Side Chains at the Interface of a Nanobody and a Cobalt Transporter

The surface covered by the nanobody was a largely helical face of a cobalt transporter from Lachnospiraceae, where leucines and valines lay among charged and polar side chains. All the structures and changes in binding described here were predicted by computation, and none was measured.

Target sequence: MHLVHDENGNLIVHGDHNHEDHHDHTHHHEPKDENLAVLTYMLQHNEHHATELVQMAEKLEKEGFSDTAAEIREGVENFHKANAHLKKALEALNK

Starting nanobody sequence: EVQLQASGGGLVQPGGSLRLSCAASGITVSSVWMSWYRQAPGKQREVVATIFPDGIAVYQDSVEGRFTISRDMAKNTVYLQMNSLKPEDTAVYFCNADDLNRGGLDYWGQGTQVTVSS

This is the structural model for those sequences.
């Protein structure tokens, strides 16, 4: 896995990396930086899913499935709690 | 330019209440993670509460039930209502904005001192 930063300092994880205009491979990796990149990607991805679940709960409530919507909202709360823990892990790794 | 202006700290007795405010400019408080952190002397800075863009909040275990994070969208301001204060809550409190869409680009306000003492 190659660790790449954009100019704003954002970590980019390349699961489908292409070799256009990226830095050449080096034998000198920092495993901490790769772990930071993967964990950051997972956190961003999880928050995107939380947003989608909120939208689904709203749709289901309007359609009359209030009990189902309530269970999905509980799921969103748990996603946020999990993601807050991932943020703490990121902060600890970034020390 | 992003600016976070924290205020509302002070000296209170145990069991008292305070409300901290964080006025934001350069970002919209509903588009990012907004958090309160605190740092006591000789300790690491720790997250106390976070409010997410969807309005759901999560709390550190030691403050849940006593602290409430909220926001006023019209004023672009985040609050921390602190009730049933204990000496252990004594710390400098910091407002934080984290734009996860920009790879975890954090913005910090200046700290405001909260002191809980007899």
């Amino acid at each position: 896995m190659h660790l790449v930063h954009d100019e704003n300092g954002n970590l980019i994880v390349h699961g489908d990396h292409n070799h256009e205009d990226h830095h050449d491979h080096t034998h000198h990796h920092e495993p901490k930086d790769e772990n930071l990149a993967v964990l950051t990607y997972m956190l961003q991805h999880n928050e995107h899913h939380a947003t989608e679940l909120v939208q689904m709960a709203e749709k289901l409530e309007k359609e009359g499935f209030s009990d189902t919507a309530a269970e999905i909202r509980e799921g969103v709360e748990n996603f946020h709690k999990a993601n807050a823990h991932l943020k703490k892990a990121l902060e600890a790794l970034n020390k | 330019e992003v600016q976070l202006q924290a205020s509302g700290g002070g000296l209170v007795q145990p069991g008292g209440s305070l409300r901290l405010s964080c006025a934001a400019s350069g970002i919209t408080v509903s588009s990012v993670w907004m958090s309160w952190y605190r740092q006591a002397p000789g300790k690491q800075r720790e997250v106390v509460a976070t409010i997410f863009p969807d309005g759901i909040a999560v709390y550190q275990d030691s403050v849940e039930g006593r602290f409430t994070i909220s926001r006023d969208m019209a004023k672009n301001t985040v609050y921390l209502q602190m009730n049933s204060l204990k000496p252990e809550d004594t710390a400098v409190y910091f407002c934080n904005a984290d734009d996860l869409n920009r790879g975890g680009l954090d913005y910090w306000g200046q700290g405001t001192q909260v002191t809980v003492s007899s």

Residues are numbered sequentially along each chain, without an antibody numbering scheme. At the start, the binder's Trp33 in CDR1 lay across the middle of the site. CDR2 gathered around target His80, CDR3 approached target Leu43, Gln44 and Lys87, and framework residues Tyr37 and Val47 met target Glu91 and Lys88, respectively. Each design was made from the baseline, the best sequence so far, and compared with it.

The first design swapped Trp33 to Asp and, in CDR3, Asp98 to Gly. Weaker binding was computed, and the binder could not be placed reliably. Its tryptophan had covered target Leu43, Glu47, Asn83, Ala84 and Lys87 and hydrogen-bonded to Glu47, while its Asp98 had formed a salt bridge with that lysine. Replacing a broad ring with a small acid near a target glutamate may have been costly, and glycine could not keep the bridge.

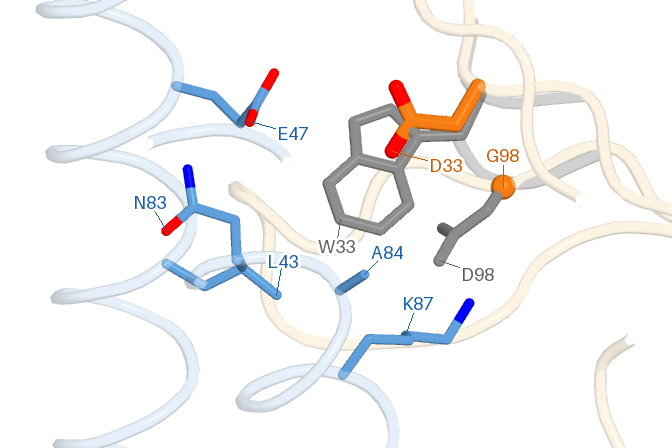
Trp33 to Asp and Asp98 to Gly, laid onto the baseline pose near target Leu43, Glu47 and Lys87, with old side chains gray, new ones orange and target residues blue. The close-ups each come from a single predicted structure, whose polar contacts are dashed; only those that persist from model to model count as bonds in the text.

After Gly103 to Asn and Gly104 to Glu, both in CDR3, the binder showed about the same predicted affinity as the baseline. Both glycines had only grazed target Gln44. The new asparagine brushed target His5, Gly9 and Gln44, and the glutamate found no lasting partner. This edge of the interface apparently had room for these polar groups but little use for them, and the baseline stayed.

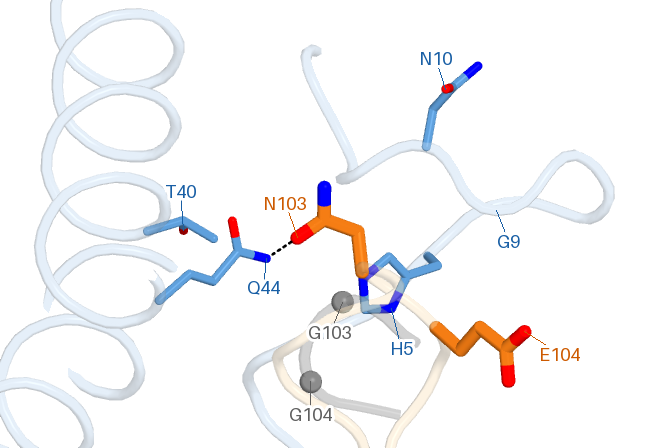
Gly103 to Asn and Gly104 to Glu, with target His5, Gly9 and Gln44.

According to the prediction, the CDR3 swaps Asp98 to Asn and Leu100 to His made the binder worse at holding the target. No dependable pose emerged. Binder Leu100 had rested against target Leu43 while its backbone hydrogen-bonded to target Gln44. Histidine is a more polar partner for a leucine, and asparagine lacks the charge for a salt bridge with target Lys87, so either swap could have contributed.

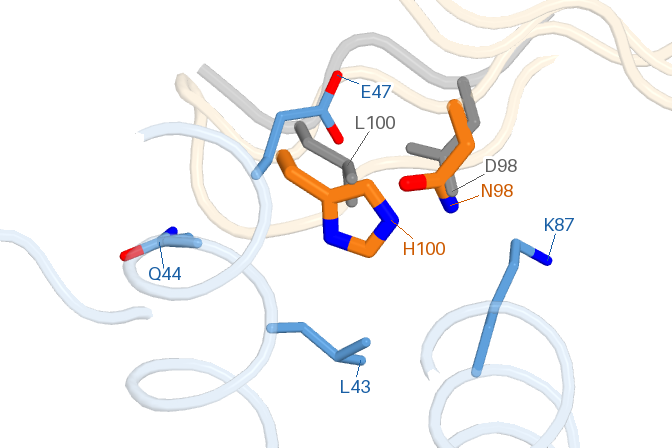
Leu100 to His and Asp98 to Asn, with target Leu43, Gln44 and Lys87.

As a result of Asp54 to Asn in CDR2 and Asp106 to Glu in CDR3, predicted affinity was lost. Binder Asp54 had touched target Val54 and hydrogen-bonded to target His80. Binder Asp106 had paired with target Lys87, close to the like charge of target Glu91. One swap removed a charge and the other extended one, but the pose was too uncertain to show which mattered.

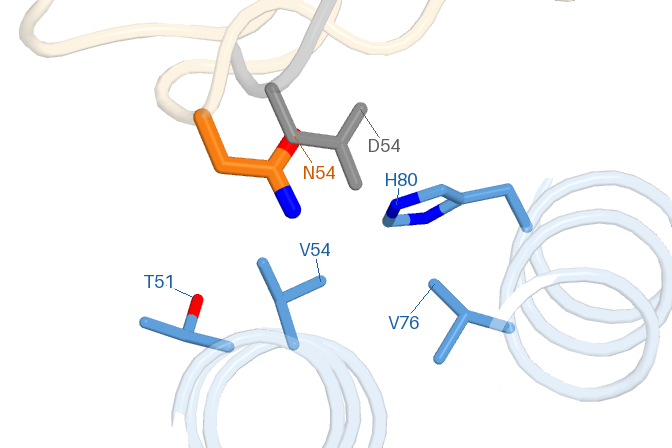
Asp54 to Asn, with target Thr51, Val54 and His80.

When Trp33 to Ile was combined with Asn96 to Leu in CDR3, the binder was expected to bind far less strongly. Its position on the target was again unresolved. Binder Asn96 had made only glancing contact with target Lys87, so the tryptophan was the likelier loss. Isoleucine is hydrophobic, but it offers neither the breadth of an indole ring nor a side-chain hydrogen bond to target Glu47.

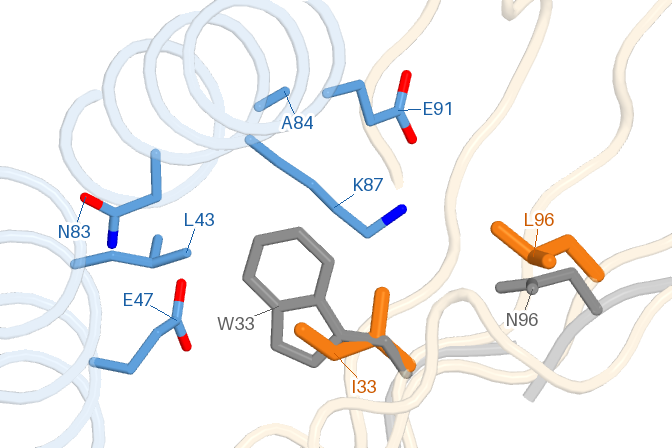
Trp33 to Ile and Asn96 to Leu, with target Leu43, Glu47, Asn83 and Lys87.

With Asp54 to Glu and Asp98 to Lys on the binder, predicted binding fell sharply, and no reliable complex was obtained. The first swap preserved the acid that had met target His80. The second put a positive charge where a negative one had paired with target Lys87. Repulsion between the lysines was a plausible cause, although the pair of swaps gave no separate verdict on the glutamate.

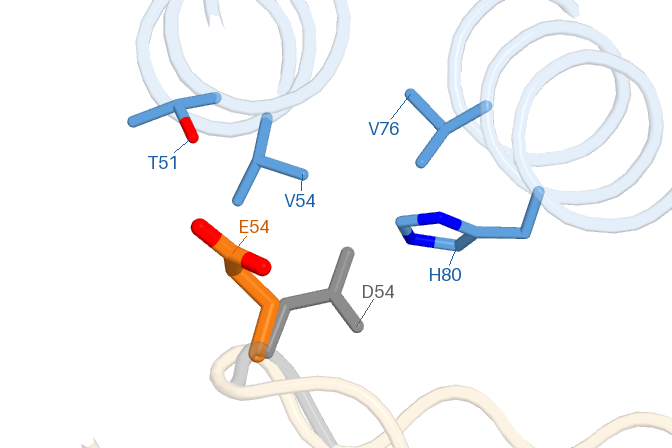
Asp54 to Glu, laid onto the baseline pose beside target Thr51, Val54 and His80.

For Asp54 to Trp together with Gly103 to Gln, the computation gave much weaker binding. The pose could not be trusted. Since binder position 103 had accepted asparagine, suspicion fell mainly on the tryptophan, which replaced the acid bonded to target His80 with a bulky ring that may not have fitted.

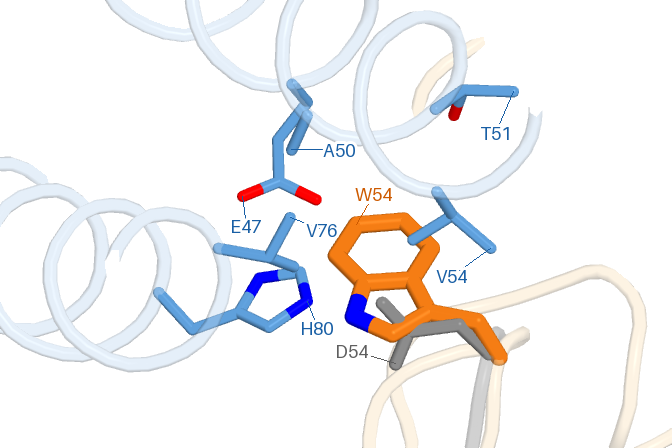
Asp54 to Trp, laid onto the baseline pose among target Ala50, Thr51, Val54 and His80.

After the CDR2 swaps Phe52 to Trp and Asp54 to Gly, the binder showed a large loss in predicted affinity and no well-defined pose. Its Phe52 had lain against target Glu47 and His80. A larger ring may have crowded that space, while glycine removed the neighboring side-chain hydrogen bond to the same histidine. The starting sequence remained the baseline.

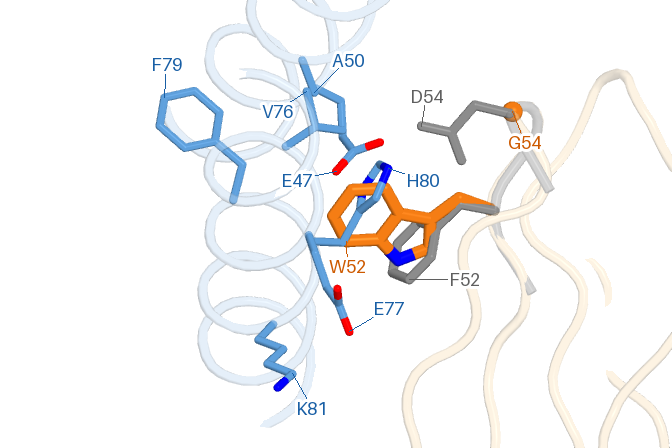
Phe52 to Trp and Asp54 to Gly, laid onto the baseline pose near target Glu47, Val76 and His80.

According to the prediction, Asp98 to Phe and Asn101 to Arg, both in CDR3, made the binder far better at holding the target. The phenylalanine gave up the salt bridge and settled against target Leu43, Lys87 and Leu90. Two leucines and the hydrocarbon stem of a lysine make a good seat for an aromatic ring. Binder position 101 had no persistent contact before or after, so the ring probably supplied the gain, though it was not tested alone.

Nearby, binder Tyr37 gained a hydrogen bond to target Lys87. Binder Pro53 came against target Glu47 as Phe52 left it, and Trp33 lost its close packing with target Glu47 and Ala84. Both swaps were carried into the new baseline.

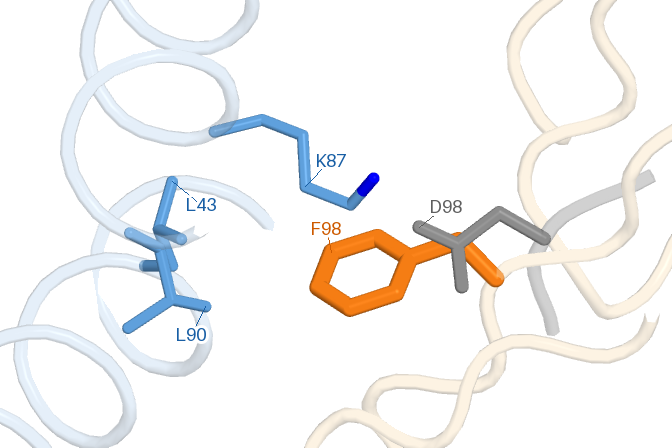
Asp98 to Phe, with target Leu43, Lys87 and Leu90.

As a result of Asp54 to Ser and Gly104 to Ala, the binder lost predicted affinity. Serine kept the hydrogen bond to target His80 but no longer lay against target Val54, while the alanine only skimmed target Thr40 and Leu90. The hydrogen bond alone seemed insufficient at binder position 54, where length or charge may also have counted.

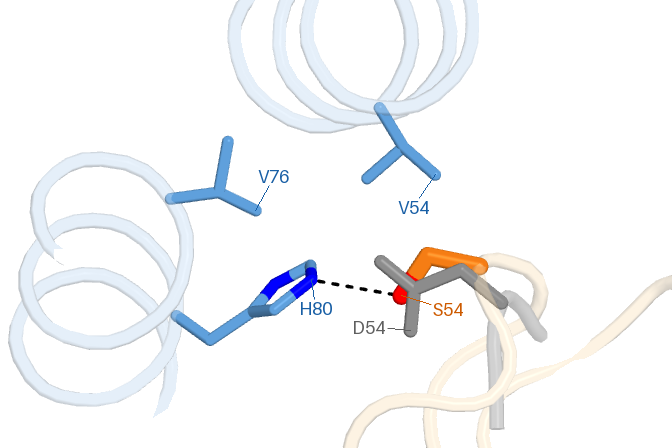
Asp54 to Ser, with target Val54, Val76 and His80.

When the baseline received Pro53 to Arg in CDR2 and Phe98 to Asp, it was expected to bind much less strongly. No credible pose was found. Restoring the aspartate removed the ring from the target's leucine patch. Arginine might in principle have paired with target Glu47, but it also replaced a proline that touched this residue and may have helped shape the loop.

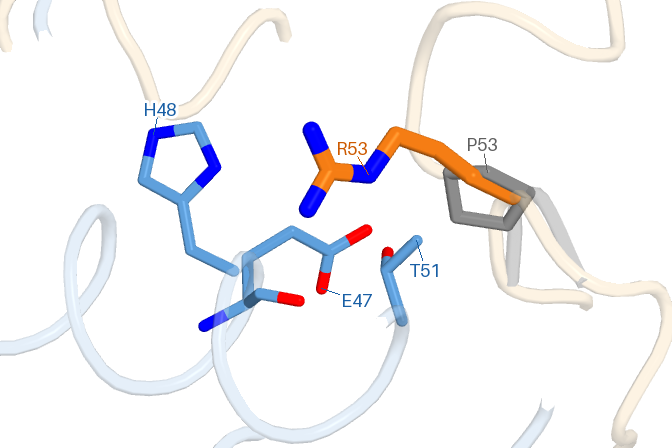
Pro53 to Arg, laid onto the baseline pose near target Glu47, His48 and Thr51.

With Asp54 to Glu and Ile56 to Val in CDR2, predicted binding rose above the baseline. One methylene longer than aspartate, the glutamate kept the hydrogen bond to target His80, lay along target Ala50, Thr51 and Val54, and bonded to both the side chain and backbone of Thr51. These additions apparently outweighed its approach to the like charge of target Glu47. The smaller valine stayed against target His80 and exchanged target Val76 for Glu77.

Elsewhere, binder Trp33 drew away from target Leu43, and binder Asp106 from target Glu91. Both swaps entered the baseline. The result also suggested that the earlier loss with Glu54 had come from its partner, Lys98.

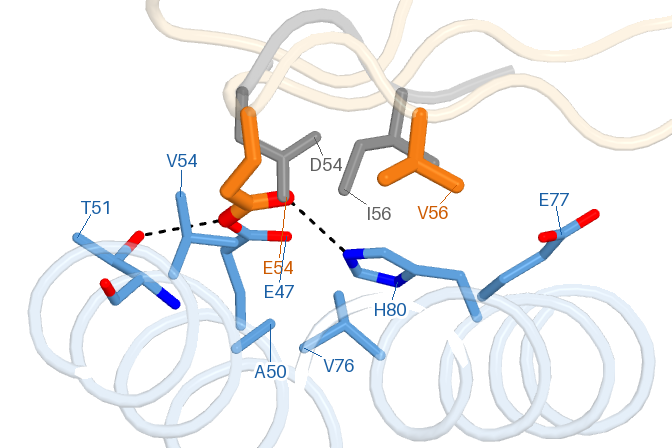
Asp54 to Glu and Ile56 to Val, with target Ala50, Thr51, Val54, Glu77 and His80.

For Pro53 to Phe with Arg101 to Tyr, computed binding was essentially unaltered. Phenylalanine touched target Glu47 as proline had, and tyrosine gained a contact with target Gln44. Meanwhile, binder Trp33 traded target Lys87 for Leu43, and binder Asp106 moved back near target Glu91. Gains and losses may have cancelled, and neither swap was kept.

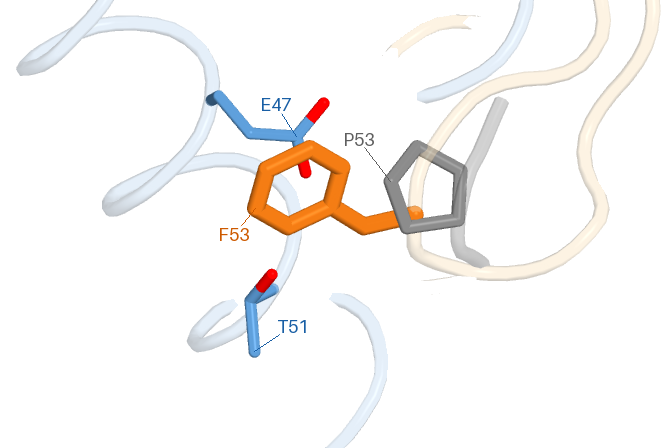
Pro53 to Phe, with target Glu47 and Thr51.

After Pro53 to His and Gly103 to Ala, the binder showed lower predicted affinity. Histidine still met target Glu47, and alanine grazed target Thr40 just as glycine had, so the swapped residues' contacts did not explain the decline. There were shifts elsewhere: binder Trp33 left target Lys87 for Leu43 and Glu47, binder Val47 lost target Lys88, and binder Asp106 neared target Glu91.

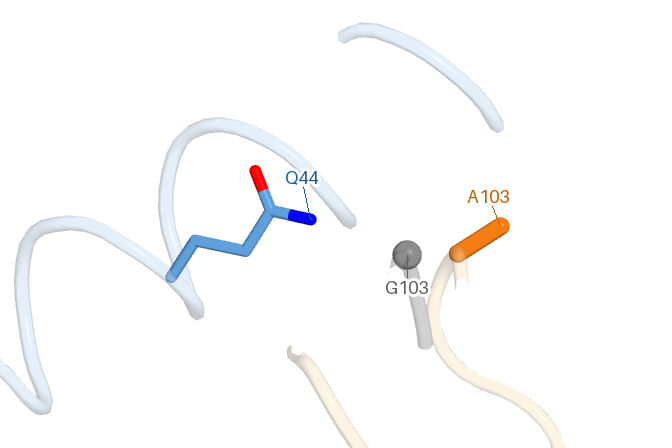
Gly103 to Ala, with target Gln44.

According to the prediction, Phe52 to Tyr and Asp106 to Glu made the binder far worse at holding the target. Locally, both looked reasonable. Tyrosine stayed against target His80 and added a hydrogen bond to its backbone, while glutamate kept the salt bridge to target Lys87, though near the like charge of target Glu91. However, binder Tyr37 lost its hold on Glu91, and binder Val47 parted from target Lys88. The slightly longer side chains may have pushed the framework away, at a cost greater than the new bond repaid.

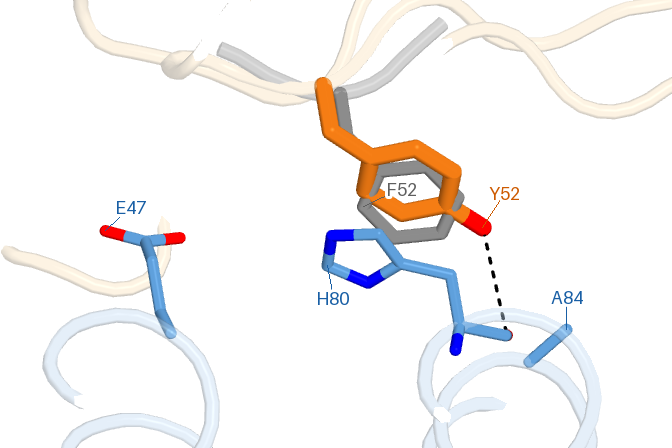
Phe52 to Tyr, with target Glu47, His80 and Ala84.

As a result of Phe52 to Asn and Glu54 to Thr, much predicted affinity was lost, and the binder had no settled placement. Asparagine removed the ring that had lain against target His80. Threonine was probably too short to span target Thr51 and His80 as glutamate had, so two supports of CDR2 were likely weakened together.

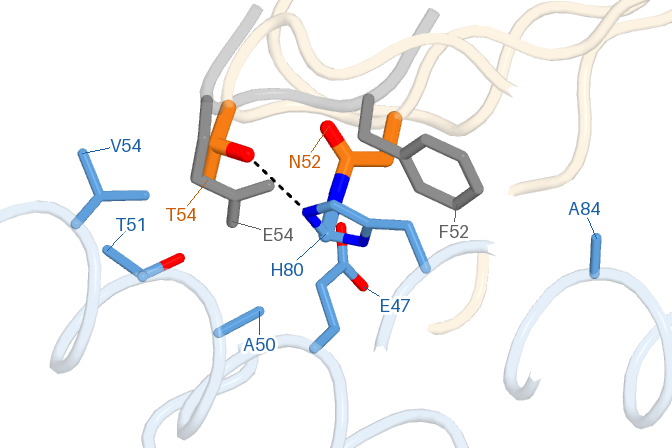
Glu54 to Thr and Phe52 to Asn, with target Thr51, Val54 and His80.

When edited by Glu54 to Asp and Asp106 to Ser, the binder was expected to bind far less strongly. Aspartate retained target Val54 and His80 but gave up Ala50 and Thr51. Serine only brushed target Lys87, losing the salt bridge, and a new hydrogen bond from binder Asn96 to that lysine evidently did not compensate. Binder Val47 also lost target Lys88.

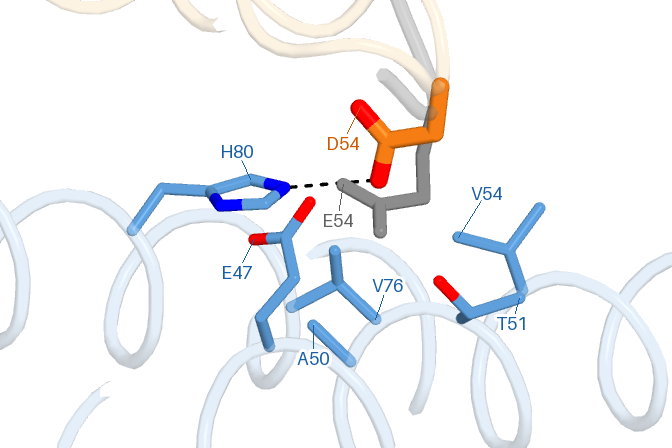
Glu54 to Asp, with target Ala50, Thr51, Val54 and His80.

The best design overall therefore carried Asp54 to Glu, Ile56 to Val, Asp98 to Phe and Asn101 to Arg. It had a confidently modelled interface and was predicted to bind far better than the starting nanobody.

Final nanobody sequence: EVQLQASGGGLVQPGGSLRLSCAASGITVSSVWMSWYRQAPGKQREVVATIFPEGVAVYQDSVEGRFTISRDMAKNTVYLQMNSLKPEDTAVYFCNAFDLRRGGLDYWGQGTQVTVSS

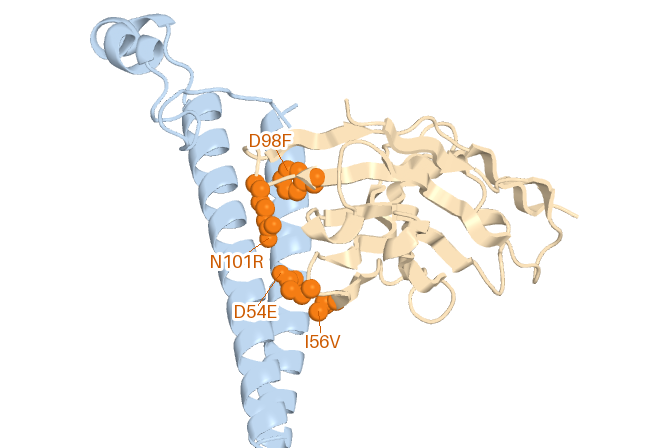
The whole final complex, with the target pale blue, the binder pale orange and the side chains that differ from the start as orange spheres.

On this target, the predictions favored an aromatic ring at binder position 98, seated on target Leu43, Lys87 and Leu90, and a glutamate at binder position 54, long enough to link target Thr51 and His80. Around these they favored keeping the binder's Trp33 for its breadth and its bond to target Glu47, Phe52 against target His80, Leu100 against target Leu43 and Gln44, and the short acid Asp106 paired with target Lys87. The framework contacts of binder Tyr37 and Val47 also appeared worth preserving, whereas binder positions 101, 103 and 104 contributed little direct contact.

The predictions disfavored designs that shrank binder Trp33, altered Phe52, put a short or very bulky residue at position 54, placed a positive charge at 98, or lengthened or neutralized Asp106. Because every design combined swaps, these preferences remain inferences about the individual positions.